A cysteine in the middle of a β-strand, with a helix lying alongside, marked this site on a radical SAM protein from Candidatus Bathyarchaeota. The binder was a 63-residue minibinder. All structures and binding effects described here were predicted, and none were measured.

Target sequence: MANRETFLVLEKVRQQFPQLVRCVATNGLLLAEKARLLSHLGVKTVTVTINAVNPRTASKIYEYIIYDGRKLEGVSAAEVLLRKQFEGVRVAVEEGLTVRVNTVLIPEINLDEAVKVAEKVSRLGASLMNLIPLIPMHKFKSLRSPSCQEIRETREKCERYLPQFRLCKMCRADACGVPGLEKTVSLVQYHL

Starting binder: RDLEVEVELDLDRGRVRVRIPDPDRGRVKVVDYDGNRDDADDSLLFAIRVGADFVIFLYVRPR

Modelled complex:
């Protein structure tokens, strides 16, 4: 199981390099189930990517999810994903983890919905939101990236609900500027 | 089947190597990652993708 390996690595790093700060990014599908284990392993921060509140919106972003080895598709798969993501935020906060949320901003799909994500995850106890501009690749290569103004205005609206990460040199783990992490925020890597 | 996971940090090259037992193939899975060193902050950040659902991040500077 792929997730067994993740927790073995976290345990080994805790033992061998206890001075390192351990954080985790996740699509949220298994977060509620694993939050207690992450807390016991001394993970400081969990970052969850949540791109919508409406299953119809999410289904335009996520083509499918893989759950229990099965491929689920369509709006019903999006409903399962969203439920797991928000439940995961709630449970992770209850387990004492610091929870941050990434939202990929896709102007043609979820521009106005990002504020609704901010509102909902704020009520669930998330501490920080990072709006990540879409990099048009793969299945989304025909979509446009948000303009600087769209990003700024959306971030200002979301800031009413919770602090907004502004990309800088110090927060590489939580930002899309980290080499090799471009694939982590890529929609190809988040096909769940 | 509790094979030992090994993690190697190469701070000079900013690289992480993770050796993960792969019992389905009867061998050890090796995954290499490049770290990002932030000159202004001296933080060393590694990103390790092990499974589909989680990415692990490691910071060298705890505070």
């Amino acid at each position: 199981m792929a997730n067994r390996e993740t927790f073995l690595v976290l345990e080994k790093v805790r033992q061998q390099f206890p001075q390192l700060v351990r954080c985790v990014a996740t699509n949220g599908l298994l977060l509620a189930e694993k939050a207690r284990l992450l807390s016991h392993l001394g993970v400081k921060t969990v970052t969850v990517t949540i791109n919508a509140v409406n299953p119809r919106t999410a289904s335009k972003i996520y083509e499918y999810i893989i759950y229990d080895g099965r491929k689920l598709e369509g709006v019903s798969a999006a409903e399962v994903l969203l439920r797991k993501q928000f439940e995961g935020v709630r449970v992770a906060v209850e387990e004492g983890l610091t929870v941050r949320v990434n939202t990929v901003l896709i102007p043609e799909i979820n521009l106005d919905e990002a504020v609704k994500v901010a509102e909902k995850v704020s009520r669930l106890g998330a501490s920080l939101m990072n709006l990540i501009p879409l990099i048009p690749m793969h299945k989304f290569k025909s979509l446009r990236s948000p303009s600087c103004q769209e990003i700024r205005e959306t971030r200002e609206k979301c800031e009413r609900y919770l602090p907004q990460f502004r990309l800088c040199k110090m927060c590489r783990a939580d930002a899309c500027g980290v080499p090799g992490l471009e694939k982590t925020v890529s929609l190809v890597q988040y096909h769940l | 089947r509790d094979l030992e996971v090994e993690v190697e940090l190469d701070l000079d090259r900013g690289r992480v190597r993770v050796r993960i037992p792969d019992p389905d193939r009867g061998r050890v899975k090796v995954v290499d990652y490049d770290g990002n060193r932030d000159d202004a902050d001296d933080s060393l950040l590694f990103a390790i993708r092990v499974g589909a659902d989680f990415v692990i991040f490691l910071y060298v500077r705890p505070r």

In the starting model, the binder's sixth strand paired with the target strand through backbone hydrogen bonds to Val21, Cys23 and Ala25. Its first strand and nearby loops covered the target helix around Val9 and Val13. Each candidate was compared with the parent, meaning the best design up to that point. Replacements always refer to the binder.

The replacement p.Val7Glu, in the first strand, was disfavored by the calculation. Valine had rested against target Lys12, Val13 and Phe17, whereas the glutamate candidate had no reliable docked position. Even with a lysine nearby, a carboxylate probably suited this largely nonpolar patch poorly.

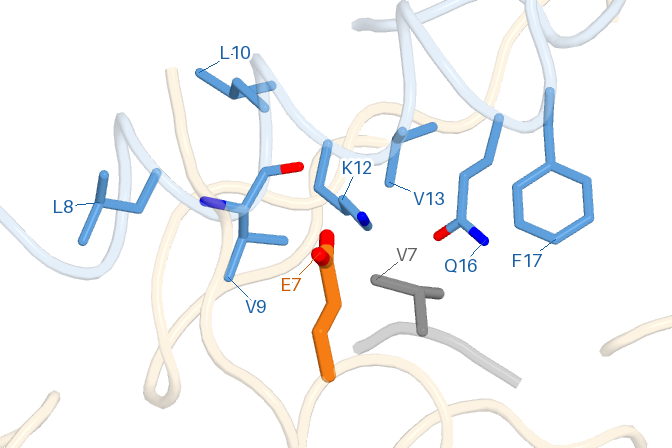
Position 7 with p.Val7Glu overlaid on the parent's pose near target Lys12, Val13 and Phe17, showing the old side chain in gray, the new in orange and target residues in blue. The close-ups each come from a single predicted structure, whose polar contacts are dashed; only those that persist from model to model count as bonds in the text.

With p.Val55Ile, in the pairing strand, the calculation showed no preference. Both β-branched residues made the backbone hydrogen bond to target Ala25. The pose shifted and binder Leu45 reached target Leu20, without net benefit, so the parent stayed.

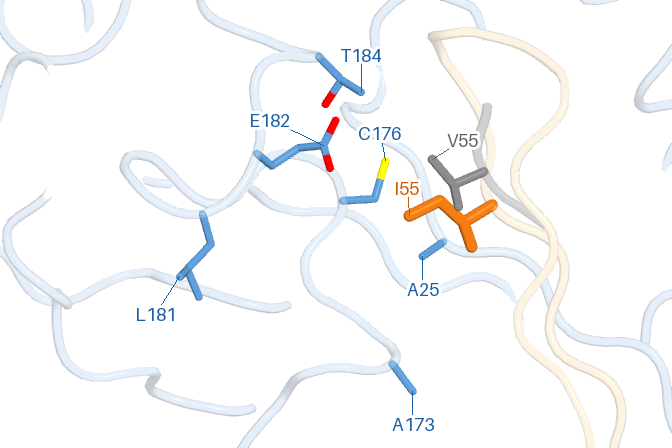
The p.Val55Ile replacement beside target Ala25, Cys176 and Leu181.

At the end of that strand, p.Val60Pro was neither favored nor disfavored. Valine had packed against target Leu20, which proline only grazed. As the binder shifted, its Leu3 met target Leu8, while its Glu4 lost a salt bridge to Lys12 and its Val50 left Thr6. These changes may have offset one another.

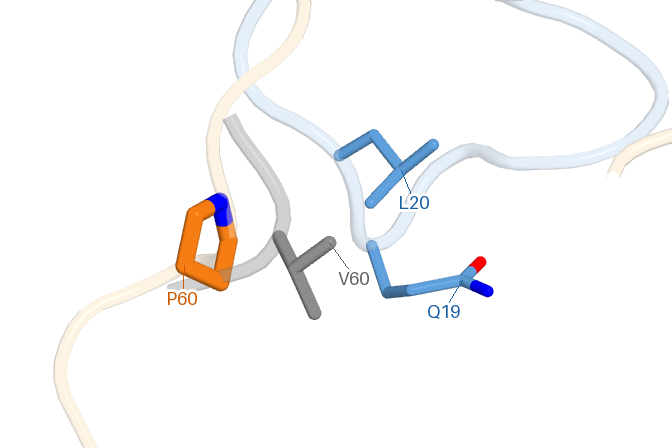
The p.Val60Pro replacement near target Gln19 and Leu20.

The calculation disfavored p.Leu58Glu and p.Tyr59Lys, made together in the same strand. Leucine had sat against target Val13, Leu20 and Arg22, while tyrosine had covered Cys23 and bonded to the Val21 backbone. No dependable pose remained. Burying charge at position 58 was a plausible cause, but the two effects could not be separated.

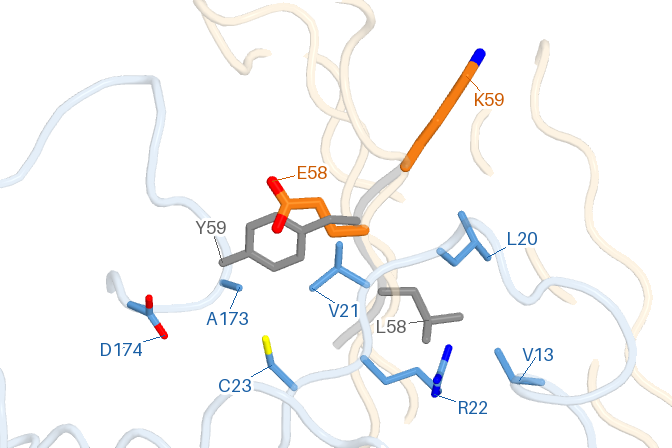
The p.Leu58Glu and p.Tyr59Lys replacements overlaid on the parent's pose, near target Val13, Leu20, Val21, Arg22 and Cys23.

On its own, p.Tyr59Thr was strongly favored and became the parent. Threonine kept the backbone bond to target Val21 but gave up the ring's packing on Cys23. Elsewhere, binder Val7 gained a backbone hydrogen bond to Gln16, and Leu58 lost touch with Leu20. A compact, β-branched residue may have let the strands settle together better, although the contacts hardly accounted for so large a gain.

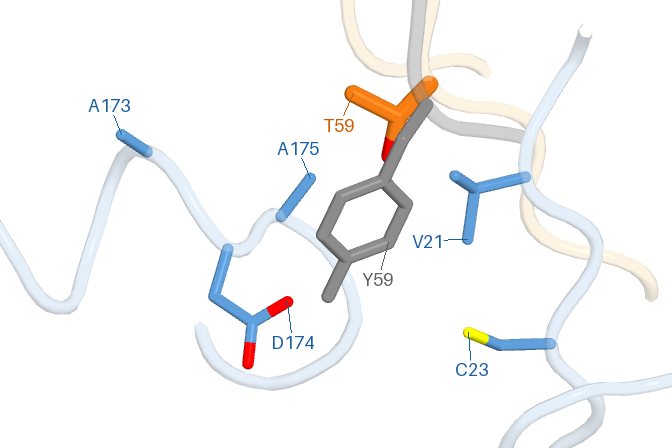
The p.Tyr59Thr replacement beside target Val21, Cys23 and Ala173.

In the second strand, p.Ile20Leu was heavily disfavored. Isoleucine had packed against target Glu5, and its isomer left the binder without a credible pose. Since the two are similarly hydrophobic, shape was the likely issue: branching at the β-carbon may have supported the binder's sheet or its fit against the helix.

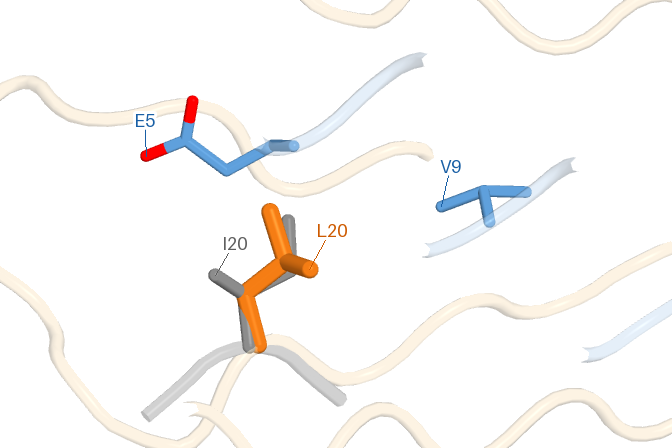
The p.Ile20Leu replacement near target Glu5 and Val9.

The calculation favored p.Asn36Val, in the fourth strand, and it was carried forward. Neither residue held a steady contact with the target, and binder Val5 even lost a contact with Lys12. The interface therefore offered no explanation, though valine's greater strand propensity might have helped the fold.

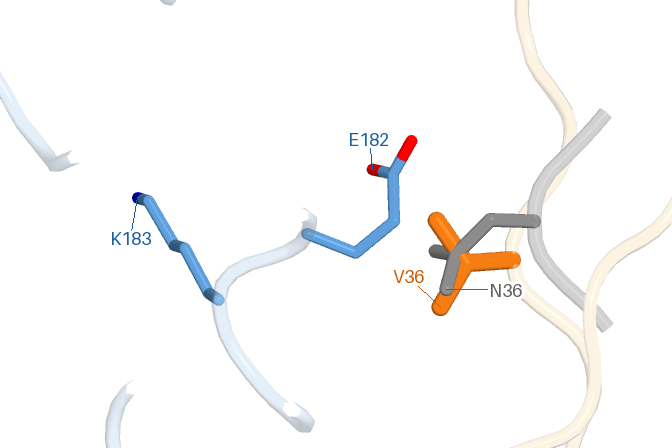
The p.Asn36Val replacement with target Glu182 and Lys183.

Back in the pairing strand, p.Phe57Leu left the prediction essentially unchanged and was not kept. Leucine preserved both the backbone bond and the packing at target Cys23, but no longer reached Ala25. Binder Val5 regained Lys12, while Glu4 lost its salt bridge and Asp53 its backbone bond to Asn3. An aromatic ring appeared dispensable here.

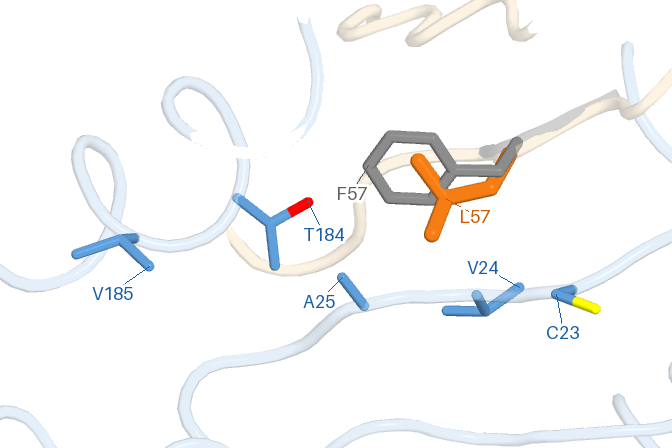
The p.Phe57Leu replacement over target Cys23, Val24 and Ala25.

The outcome was also neutral for p.Ala52Ser, in the loop leading into that strand. Alanine had only brushed target Ala2, Asn3 and Asn27, whereas serine made a backbone hydrogen bond to Asn3. Binder Arg61 also came near the like-charged target Lys44. An exposed hydrogen bond competes with water, which may be why it bought nothing.

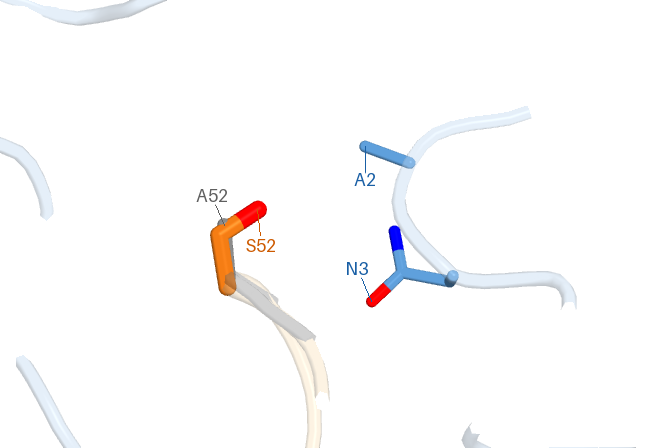
The p.Ala52Ser replacement beside target Ala2 and Asn3.

A neutral polar residue in the first strand, p.Val7Asn, was strongly disfavored. The side chain moved from target Lys12 and Val13 to Gln16 and Phe17 as the pose slid. Binder Leu9 and Val16 found new contacts, but Val5 lost Leu8 and Val9, and the Glu4 salt bridge broke. Valine seemed to have held the binder in register along the helix.

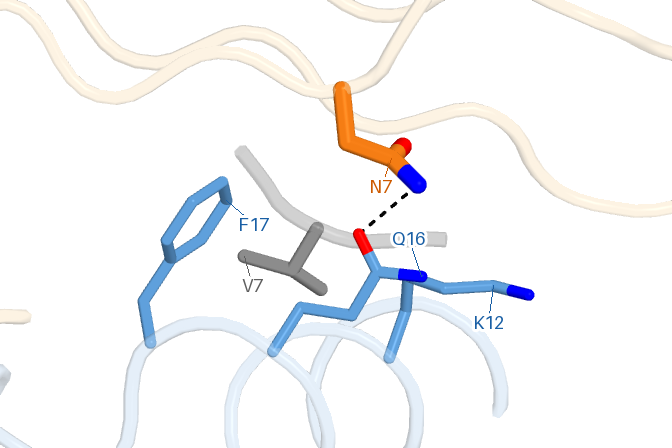
The p.Val7Asn replacement near target Lys12, Gln16 and Phe17, with the parent overlaid on the new pose.

The calculation strongly disfavored p.Phe54Asn, at the start of the pairing strand. The ring had nestled among target Phe7, Val24, Thr26, Leu30 and Lys34, and with asparagine no convincing complex formed. A small amide presumably could not fill this mostly hydrophobic pocket.

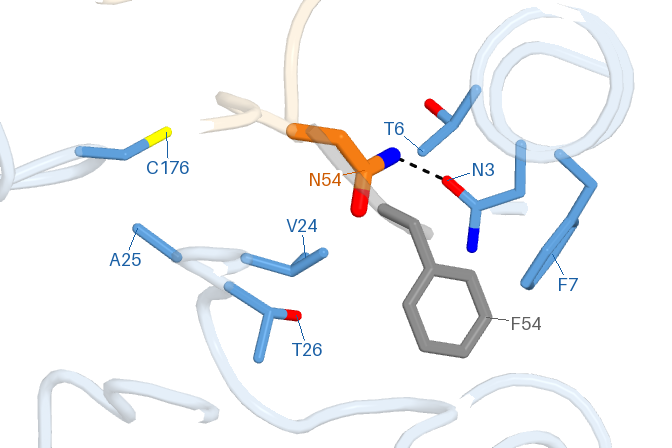
The p.Phe54Asn replacement among target Phe7, Val24 and Thr26.

Enlarging the first-strand valine through p.Val7Trp was also disfavored by a wide margin. Tryptophan kept target Lys12 and Val13, added Phe17 and hydrogen-bonded to Gln16, but binder Leu9 lost its own hold on Phe17. The indole may have crowded its neighbor out. Together with glutamate and asparagine, this suggested that the position needed to be both small and nonpolar.

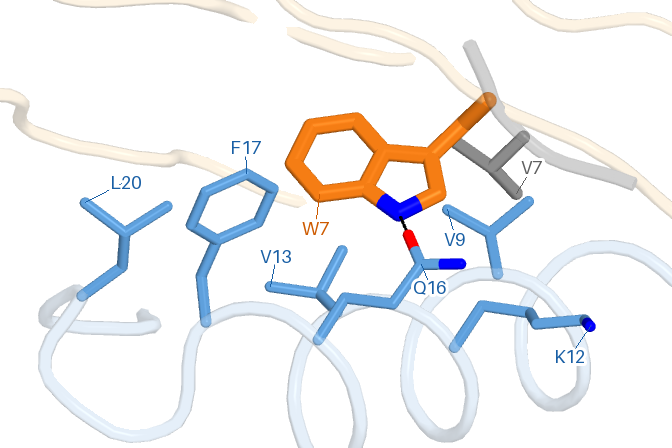
The p.Val7Trp replacement against target Lys12, Val13, Gln16 and Phe17.

For p.Asp53Pro, in the loop just before the pairing strand, the result was sharply unfavorable. Aspartate had hydrogen-bonded to target Asn3 and Asn27. Proline retained the backbone bond to Thr26 and the packing on Leu30, but lost both asparagines, and a new contact between binder Val7 and Phe17 did not compensate. With neither a carboxylate nor a backbone NH, proline was probably unable to sustain this polar network.

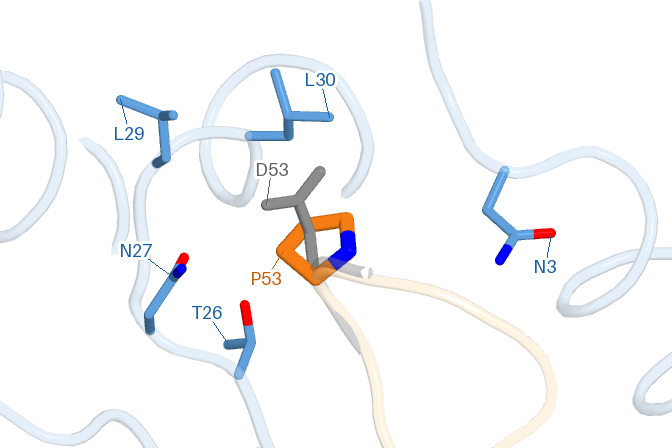
The p.Asp53Pro replacement among target Asn3, Thr26, Asn27 and Leu30.

Combining p.Ala40Arg in a loop with p.Leu45Ser in the fifth strand was favored, giving a new parent. Neither original residue had touched the target consistently. Arginine now reached target Leu167, while serine remained out of contact. Binder Asp53 also packed against Asn27, and Arg61 approached Lys44. The longer reach or the removal of a spare hydrophobe could have helped, but neither replacement was tested alone.

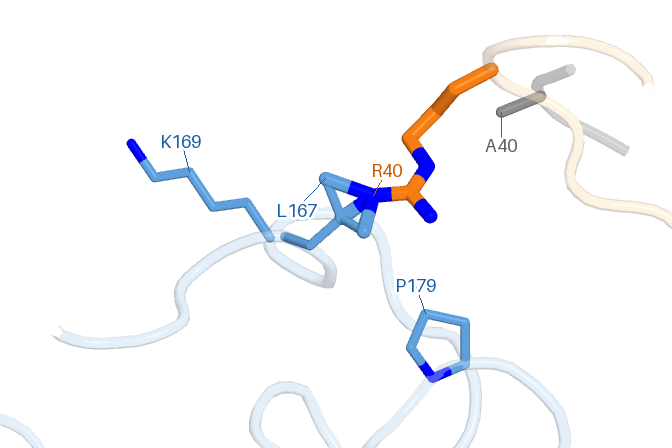
The p.Ala40Arg replacement near target Leu167, Lys169 and Pro179.

The loop replacement p.Arg49Pro made no appreciable difference to the calculation and was dropped. Arginine's hydrogen bond and packing with target His191 gave way to a proline contact with Thr184. Binder Val36, Ala47 and Phe57 picked up target Leu181, Thr184 and Val185, respectively, so this flank seemed to accept alternative arrangements.

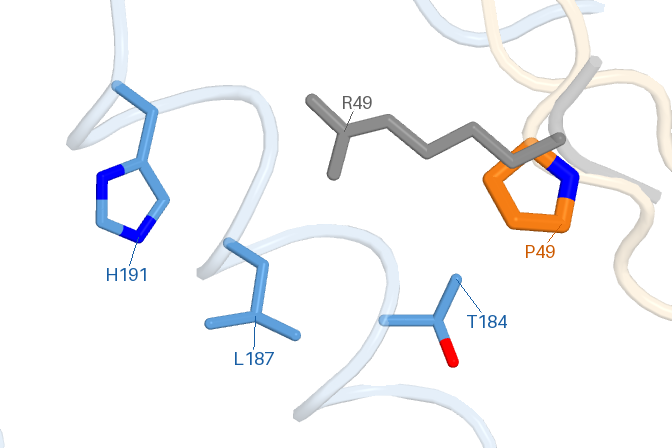
The p.Arg49Pro replacement near target Thr184, Leu187 and His191.

Tried on the current parent, p.Val60Pro was disfavored. Packing on target Leu20 again dwindled to a glancing touch, and binder Asp53 lost its packing on Asn27, though Arg61 did move away from Lys44. No new contact appeared this time, which may explain why a previously neutral replacement now carried a cost.

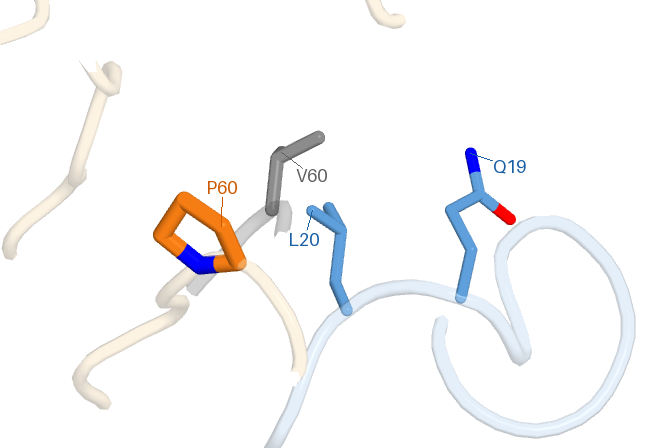
The p.Val60Pro replacement beside target Gln19 and Leu20.

The calculation disfavored p.Ser43Asp, in the fifth strand, combined with p.Val55Ile. Position 43 made no steady target contact with either residue. Isoleucine kept the backbone bond to target Ala25 but lost the packing on Leu187 that valine had in this parent. That loss or aspartate's poor strand propensity could have been responsible, as isoleucine's earlier neutral result came from a different background.

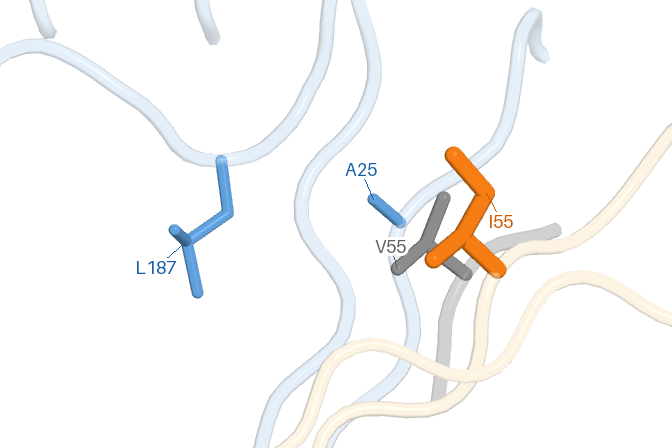
The p.Val55Ile replacement with target Ala25 and Leu187.

Within the pairing strand, p.Ile56Thr was disfavored. Isoleucine had spanned target Thr6, Val9 and Leu10, while threonine reached only Leu10. New contacts from binder Val36 and Ser45 to target Val178, and from Val36 to Leu181, did not make up for it. Both residues are β-branched, so lost nonpolar bulk was the likely reason.

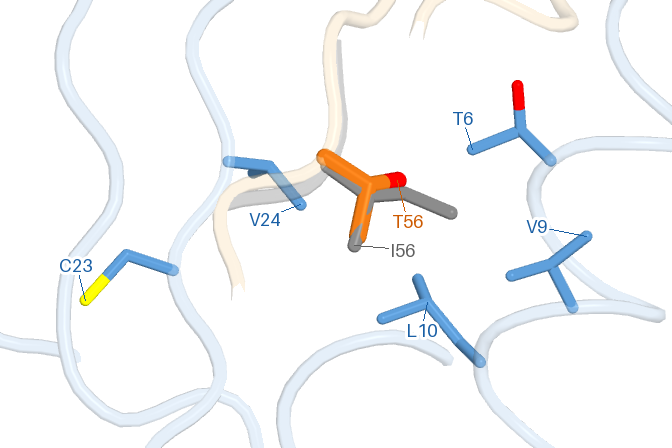
The p.Ile56Thr replacement near target Thr6, Val9 and Leu10.

The best design overall carried p.Asn36Val, p.Ala40Arg, p.Leu45Ser and p.Tyr59Thr. It had a confidently modelled interface and was strongly favored over the starting binder by the calculation.

Final binder: RDLEVEVELDLDRGRVRVRIPDPDRGRVKVVDYDGVRDDRDDSLSFAIRVGADFVIFLTVRPR

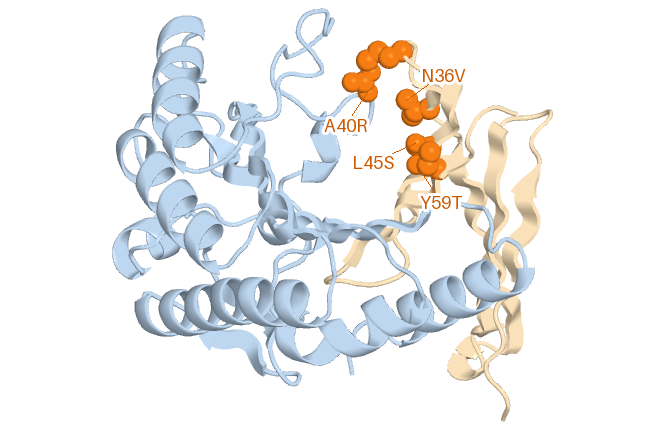
The final complex, with the target in pale blue, the binder in pale orange and side chains differing from the start as orange spheres.

For this target, the predictions favored a binder strand paired with target Val21, Cys23 and Ala25, with hydrophobic side chains anchored around it. On the binder, that meant Phe54 in the pocket by target Phe7 and Leu30, Ile56 against Val9 and Leu10, and probably nonpolar Leu58 and Val60 near Leu20. Along the target helix, they favored small, nonpolar Val7 and β-branched Ile20. The main polar anchor was binder Asp53, bonded to target Asn3 and Asn27.

Threonine was preferred to tyrosine at binder position 59, and valine to asparagine at 36, while positions 49, 52 and 57 tolerated the replacements tried. The predictions argued against polar residues at the hydrophobic anchors, extra bulk at 7, leucine at 20, and proline at 53 or, in the improved binder, at 60.